Engineer: What surface does the binder cover on our target, 50S ribosomal protein L34e from a Syntrophomonadaceae bacterium?

Target: MKPKKKVSPKRNEIIRRMGNAIREGNAMLDRYAVRLKEGTRCGVCSREGRTMVRLAYNDGQEAYLGKTCARYVLDYANSDAIS

Starting nanobody: QVQLQESGGGLVQAGGSLTLSCAVSGLISSLAIMGWFRQAPGKEREFVAAITTKRGGSYYTDSVKGRFTISRDNAKNTVFLQMNSLKPEDTAVYYCAARRRYGYYVNGDAEYYNYWGQGTQVTVSS

Computed backbone of the complex, before any changes:
Amino acid sequence: MKPKKKVSPKRNEIIRRMGNAIREGNAMLDRYAVRLKEGTRCGVCSREGRTMVRLAYNDGQEAYLGKTCARYVLDYANSDAIS
Amino acid sequence: QVQLQESGGGLVQAGGSLTLSCAVSGLISSLAIMGWFRQAPGKEREFVAAITTKRGGSYYTDSVKGRFTISRDNAKNTVFLQMNSLKPEDTAVYYCAARRRYGYYVNGDAEYYNYWGQGTQVTVSS
């Protein structure tokens, strides 16, 4: 019962919004994860982490994502789902 | 199996305009993103512009913002680069590039792109 966890409706909404930003050319995920100060929280799930992937927006805003959440955002961006 | 073919390069006076085209042998909608890179003699290949094929979002390197416009015509399976207010510094071979699926980091990284055209020469004389 543990290989896949369902993502809450609130987290799915965030994933969809971020993935749509990628589809629209408004955001991109950095190739390399970065080491962060303690207390940095994932923009999807709010868990703290020290190594995260940056989601950079064209307007200069940034979010940091844990690797699992970054993959969820990419999976949405690459899907056929309509926002 | 995706093939990209650039056209529209040539010689132009400074201040002039050119339109580059990139024809795709398959469906452009099967590609997530297409872009343009350029390489001047003795320099590294550099990012110019990219467009998301399904939604049409675009982004540019700073030195071309306001002068260059990337666009696509999905019905014709073609991406365009409109180049206005050309400068001698814009002289380069221009390459069309594409990637089938979104991945990590897209802006400015040539290794992100899996498919490349042969290039078209743009020469801007003063």

Analyst: It spans two helices and the strands and loops beside them. Numbering runs sequentially along each chain, with no antibody scheme. In the binder's CDR2, Thr52 hydrogen-bonds to the backbone of target Arg23, while Lys54 and Arg55 form salt bridges with target Asp80 and Glu24. In CDR3, Tyr102 rests on target Ile22, Arg23, Ala77 and Asn78, and Tyr104 on target Leu29, Asp30, Arg31, Val53 and Leu74. All structures and binding effects here come from computation, not measurement.

Engineer: For the first step, is binding lower or higher after Y102T/Y104R?

Analyst: Far lower, by prediction. No reliable bound arrangement emerges. Both CDR3 rings give up broad packing surfaces, and the new arginine would bring positive charge near target Arg31. Either mutation could be responsible.

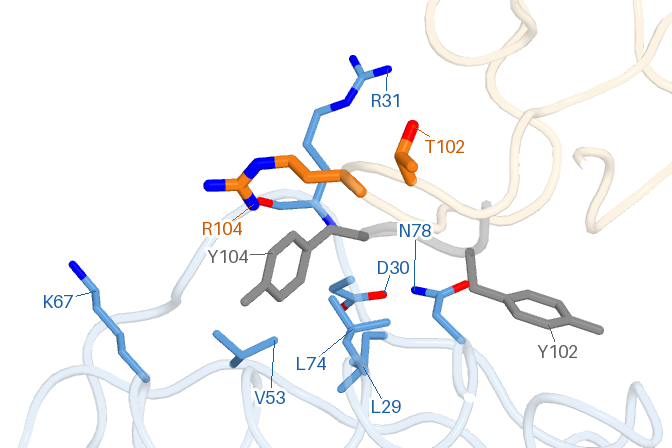
Y102T/Y104R laid onto the earlier pose near target Leu29, Arg31 and Asn78, with old side chains gray, new ones orange and target residues blue. Each close-up shows one of several predicted models, with close polar atoms joined by dashes; the discussion ignores those that don't recur across predictions.

Engineer: Is G103I/Y112W, also in CDR3, stronger or weaker than the running best?

Analyst: Much weaker in the prediction, with no dependable placement. Binder Gly103 only grazes target Leu29 and Leu74, and binder Tyr112 has no steady contact. Isoleucine may crowd or stiffen the loop between the two tyrosines, though tryptophan could also disturb it.

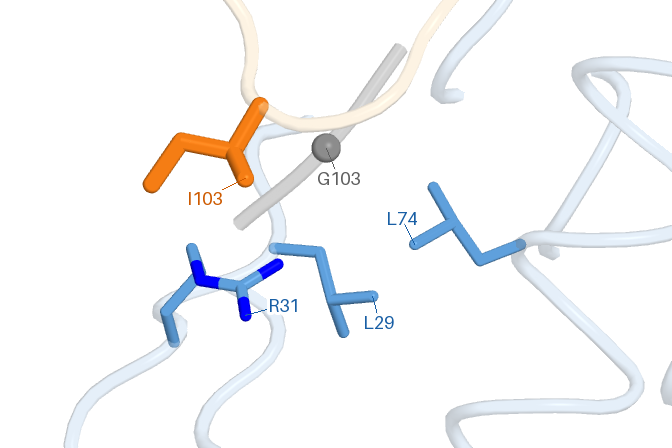
G103I beside target Leu29, Arg31 and Leu74.

Engineer: Is G57P/R101F worth pursuing for binding?

Analyst: No, it is expected to bind far worse. Light touches become packing: binder Pro57 on target Gly25, and Phe101 on target Asn78 and Ala81. But binder Thr52 loses its hydrogen bond and packing with target Arg23. Proline may bend CDR2 out of position.

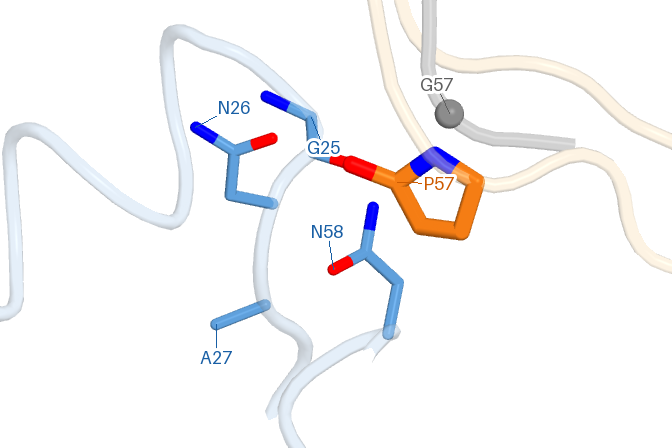
G57P near target Gly25, Asn26 and Ala27, with the old binder laid onto the new pose.

Engineer: Does Y102F/Y105H bring a gain in affinity?

Analyst: Yes, predicted affinity improves. Binder Phe102 keeps the tyrosine's packing and its backbone hydrogen bond to target Asn78, so the hydroxyl seems dispensable. His105 trades packing on target Asp30 for Met28, keeps the backbone bond to target Leu29 and adds one to Arg31. Neither mutation is isolated, and both carry forward into the running best.

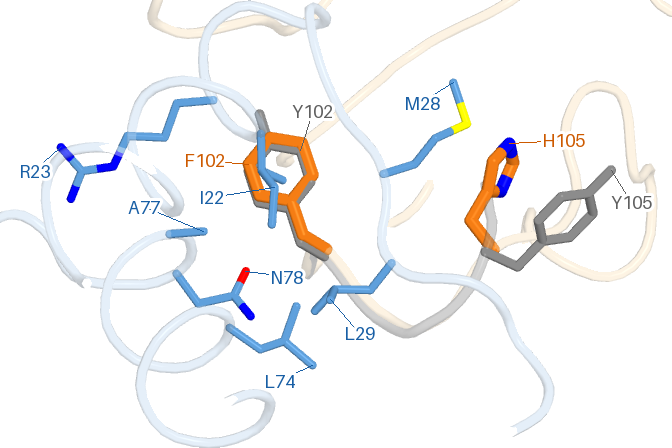
Y102F/Y105H with target Ile22, Arg23, Met28, Leu29 and Asn78.

Engineer: Can R55L/Y104A out-bind the running best?

Analyst: No, the prediction falls far short. Binder Leu55 still packs on target Arg23 and Glu24, but lacks the arginine's salt bridge to Glu24 and its hydrogen bond to target Asn20 in the running best. Ala104 leaves the tyrosine's whole patch, meeting only target Tyr32, probably for lack of reach. Binder Asp109 and Glu111 also lose salt bridges to target Arg31.

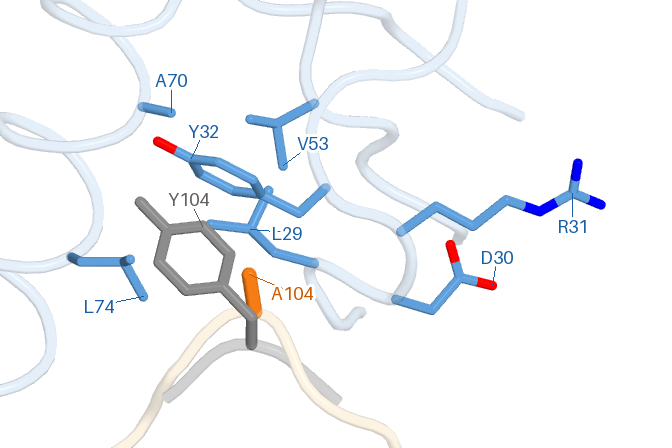
Y104A among target Leu29, Arg31, Tyr32, Val53 and Leu74.

Engineer: Is G57S/Y112F neutral for binding?

Analyst: No, it is computed to be highly detrimental, leaving no trustworthy docked structure. Binder Gly57 merely brushes target Glu24 and binder Tyr112 has no regular partner, so contacts don't explain it. CDR2 may need a backbone shape that glycine adopts easily, which would fit the proline result too.

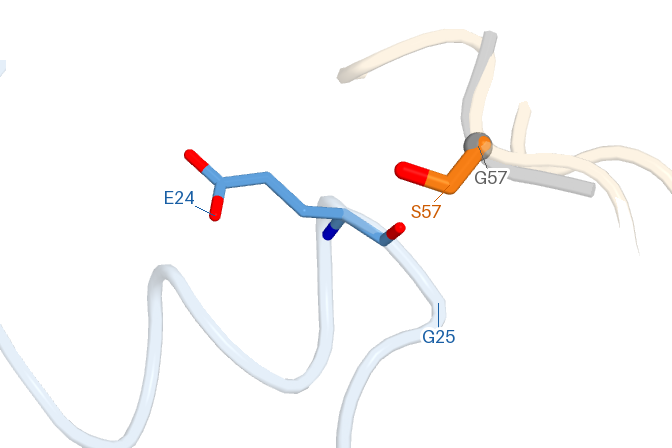
G57S laid onto the earlier pose beside target Glu24 and Gly25.

Engineer: Does binding go up or down with T52L/F102L?

Analyst: Predicted binding goes sharply down. Binder Leu52 packs on target Arg23 and Glu24 but has no hydroxyl for threonine's hydrogen bond. Leu102 keeps the backbone bond to target Asn78, yet packs only on Ala77. Being hydrophobic may not be enough to replace a flat ring here.

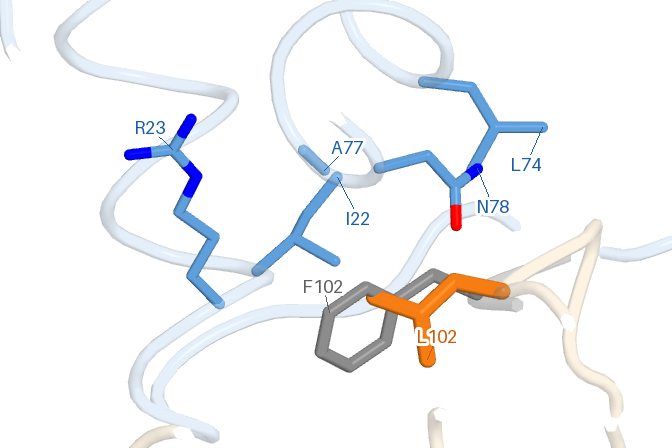
F102L with target Ile22, Arg23, Ala77 and Asn78.

Engineer: Would you call Y104L/E111R a stronger binder or a weaker one?

Analyst: A far weaker one, as modelled. Binder Leu104 reaches only target Leu29 and Tyr32, and neighboring His105 loses its hold on target Met28 and Leu29. The charge reversal at binder position 111 also removes a salt bridge to target Arg31. Losing the ring may unseat this stretch of CDR3.

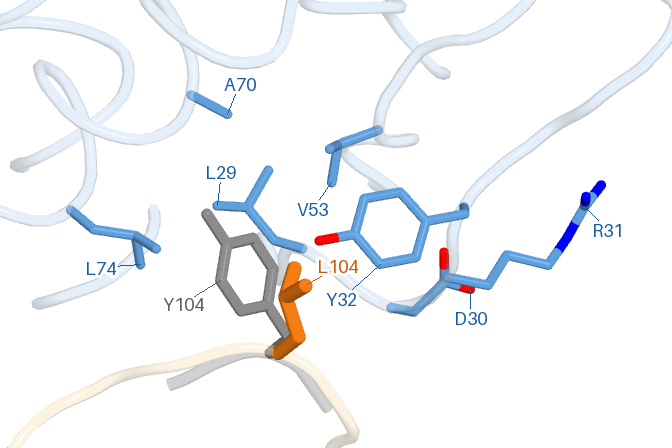
Y104L near target Leu29, Arg31, Tyr32 and Leu74.

Engineer: Is there a binding case for R55V/F102S?

Analyst: No, it is predicted to bind much worse, and its position on the target is uncertain. Binder Arg55 and Phe102 both lie against target Arg23, so shortening both plausibly strips support from that helix in two places.

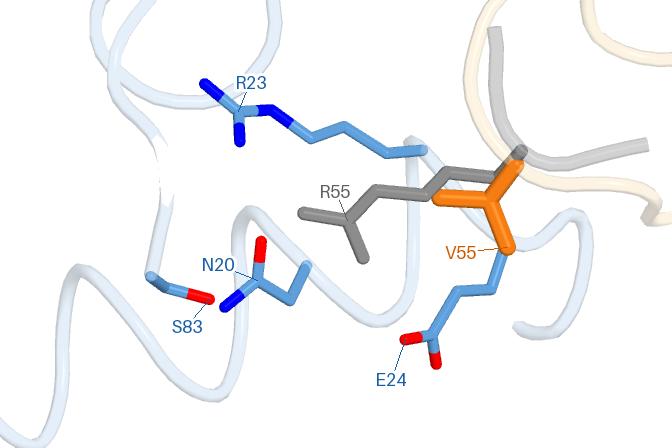
R55V laid onto the earlier pose near target Asn20, Arg23 and Glu24.

Engineer: Does affinity gain from R55F/D109P?

Analyst: No, computed affinity drops steeply. Binder Phe55 packs on target Arg23 but loses the interactions with Asn20 and Glu24. Pro109 gives up the salt bridge to target Arg31 and may constrain CDR3. Binder Tyr59 gains hydrogen bonds to the backbone of target Ile22 and Ala27, apparently too little to compensate.

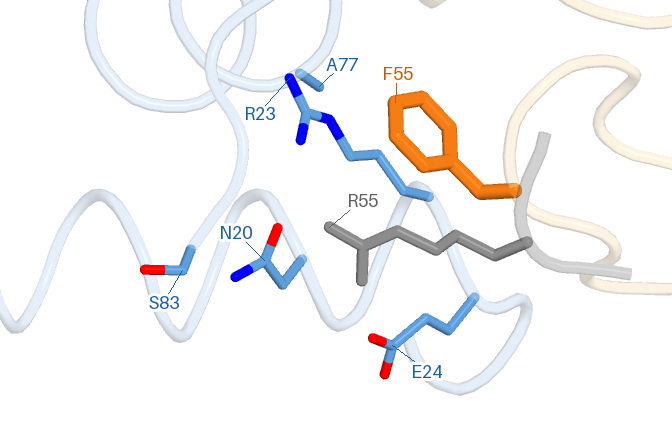
R55F beside target Asn20, Arg23 and Glu24.

Engineer: Can R101K/F102I beat the running best?

Analyst: No, it is expected to trail by a wide margin. Binder Lys101 packs on target Asn78 as arginine does, but Ile102 packs only on target Ala77, like the earlier leucine. The missing ring is the likelier cause, and new hydrogen bonds from CDR2 don't rescue the design.

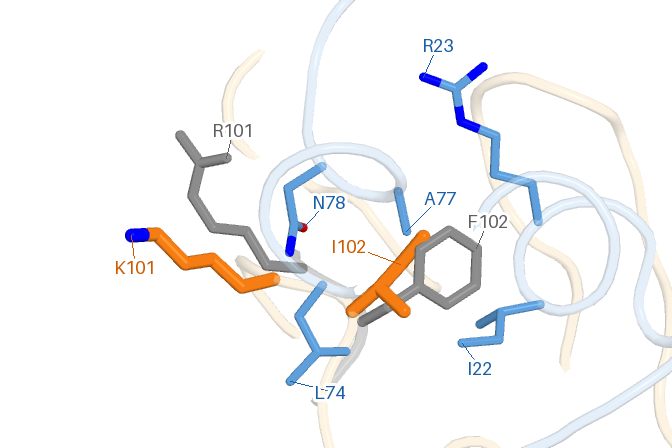
R101K/F102I with target Ile22, Arg23, Ala77 and Asn78.

Engineer: Does R101K/F102T leave binding unchanged?

Analyst: No, the predicted loss is large. This differs from the previous step only in threonine for isoleucine, and now no convincing complex forms. That suggests a small polar side chain suits the spot beside target Ile22 and Ala77 poorly.

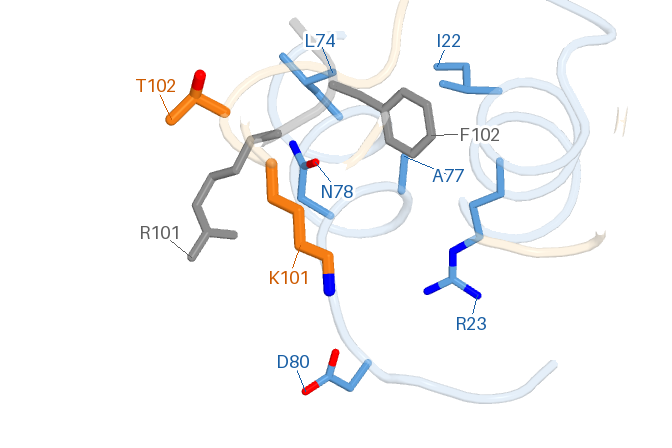
R101K/F102T laid onto the earlier pose near target Ile22, Ala77 and Asn78.

Engineer: Is binding lower or higher after F102W/D109M?

Analyst: Much lower, the prediction says. Binder Trp102 keeps most of the ring's contacts but stops packing on target Asn78, and binder Thr52 no longer packs on target Arg23. Met109 loses the salt bridge to target Arg31. Tryptophan may be too bulky, though the lost charge could matter as much.

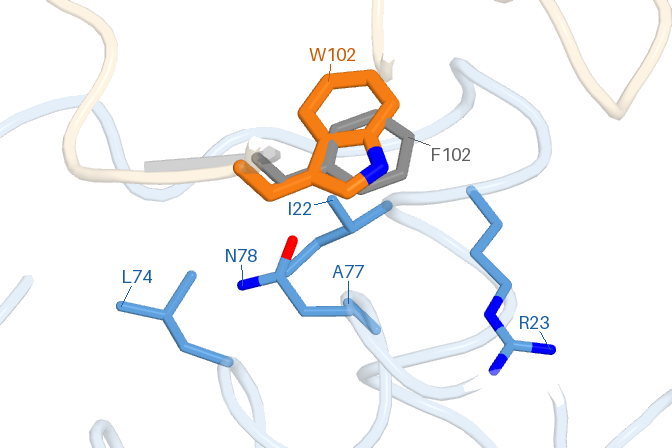
F102W among target Ile22, Arg23, Ala77 and Asn78.

Engineer: Which describes R55Y/E111D, stronger than the running best or weaker?

Analyst: Stronger, by prediction. Binder Tyr55 keeps the packing on target Arg23 and Glu24, and exchanges the Glu24 salt bridge and Asn20 bond for hydrogen bonds to target Arg23 and Asp80. It also removes a positive charge beside Arg23. Leucine, valine and phenylalanine remove that charge too, so the hydroxyl may be the difference, although each has a different partner mutation. Binder Lys54 gains a bond to the backbone of target Asp80, while the shorter Asp111 loses the Arg31 salt bridge. Both mutations join the running best.

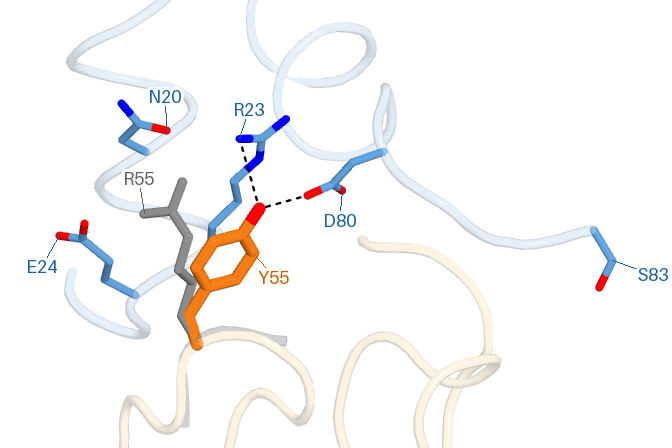
R55Y with target Arg23, Glu24 and Asp80.

Engineer: Is F102Q/G103S worth pursuing?

Analyst: No, modelled binding is far worse, with no credible docking. Glutamine swaps the binder's ring for a flexible polar chain, and serine adds a side chain where glycine skims target Leu29 and Leu74. Either could upset the fit of CDR3.

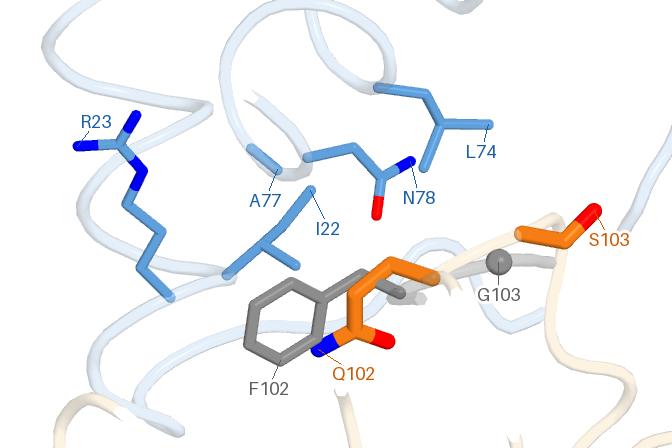
F102Q/G103S near target Ile22, Arg23, Leu74 and Asn78.

Engineer: Is R101Y/F102L a gain-of-affinity pair?

Analyst: No, it greatly reduces predicted affinity. Binder Tyr101 packs on target Asn78 and Ala81, as Arg101 now does. Leu102 holds target Arg23 and Ala77 but loses packing on Ile22 and Asn78. A ring next door doesn't appear to replace the one at 102.

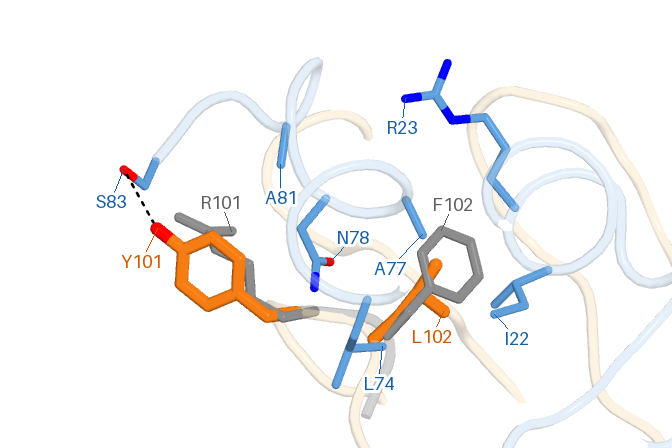
R101Y/F102L with target Ile22, Ala77, Asn78 and Ala81.

Engineer: Can T52L/F102T outdo the running best?

Analyst: No, it is computed to fall well behind, and no reliable pose is found. The mutations remove the binder hydroxyl that bonds to the backbone of target Arg23 and the ring that packs on the same residue, probably loosening both loops.

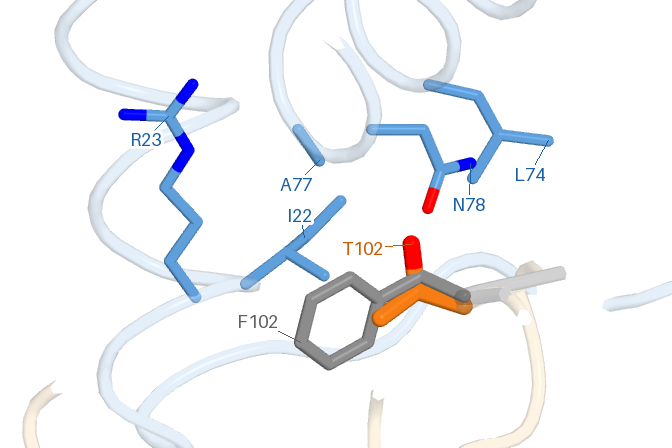
F102T laid onto the earlier pose near target Ile22, Arg23 and Ala77.

Engineer: Is S58G/Y104F a neutral change?

Analyst: No, it is predicted to be detrimental, though less so than the other losses. Binder Phe104 keeps all the tyrosine's packing partners, and Gly58 loses only a faint touch on target Glu24. The contacts don't account for the drop, which could reflect the missing hydroxyl or a floppier CDR2.

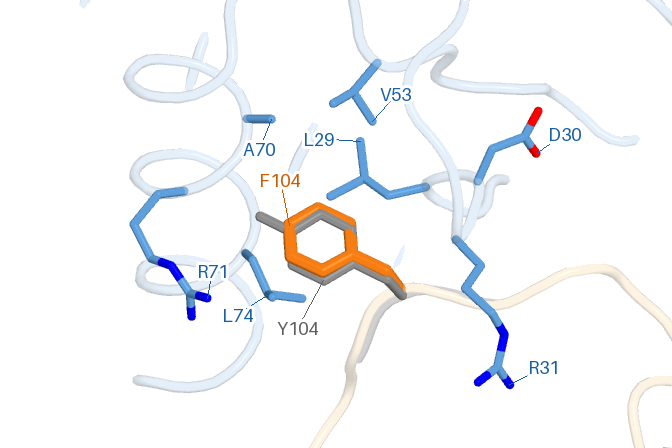
Y104F among target Leu29, Asp30, Arg31, Val53 and Leu74.

Engineer: Does S58E/R101Y raise or lower binding?

Analyst: It lowers predicted binding greatly. Binder Tyr101 again matches arginine's packing on target Asn78 and Ala81, and Glu58 makes no lasting contact, so the interface offers little explanation. An acid near target Glu24 may be unwelcome, or the arginine may help shape CDR3.

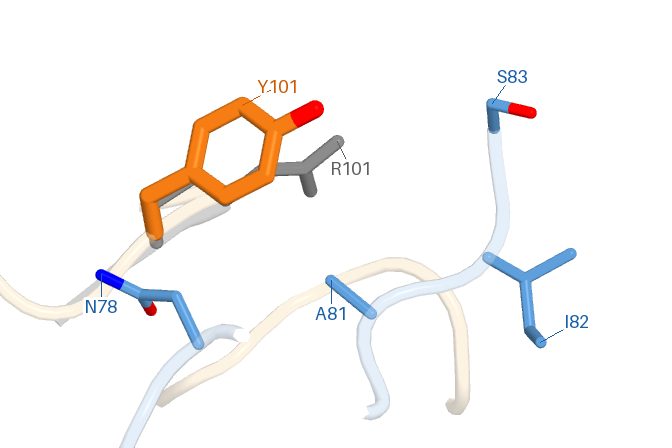
R101Y beside target Asn78, Ala81 and Ile82.

Engineer: Which design is best overall?

Analyst: The one carrying R55Y/Y102F/Y105H/E111D. It is predicted to bind far better than the start, and its modelled interface is confident.

Final nanobody: QVQLQESGGGLVQAGGSLTLSCAVSGLISSLAIMGWFRQAPGKEREFVAAITTKYGGSYYTDSVKGRFTISRDNAKNTVFLQMNSLKPEDTAVYYCAARRRFGYHVNGDADYYNYWGQGTQVTVSS

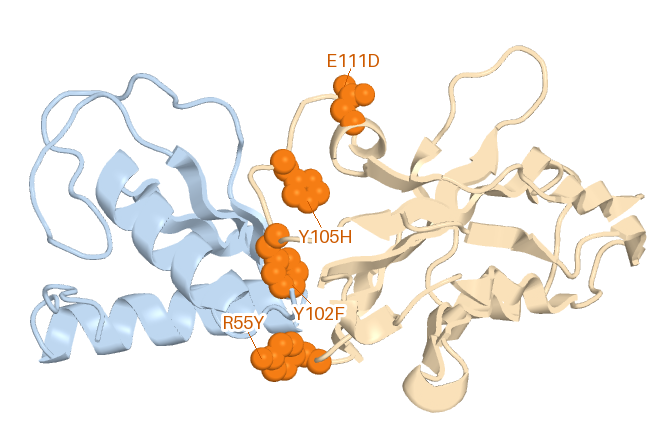
The whole final complex, with the target pale blue, the binder pale orange and side chains that differ from the start as orange spheres.

Engineer: So what does this target want from a binder?

Analyst: The predictions favor two aromatic rings in CDR3: phenylalanine at 102 against target Ile22, Arg23, Ala77 and Asn78, and tyrosine at 104 across target Leu29, Asp30, Arg31, Val53 and Leu74. Beside them, binder His105 packs on target Met28 and pairs backbones with Leu29, while binder Arg101 covers target Asn78 and Ala81.

In CDR2, they favor side chains that both pack and hydrogen-bond around target Arg23, namely Thr52 and Tyr55, with Lys54 reaching target Asp80. The salt bridges from binder positions 55 and 111 appear dispensable.

They disfavor small, aliphatic or polar non-aromatic replacements for either ring, purely hydrophobic side chains at binder positions 52 and 55, and replacing binder Gly57, Gly103 or Asp109. Every step pairs two mutations, so these preferences are inferences, best supported at 102 and 104, where several different replacements point the same way.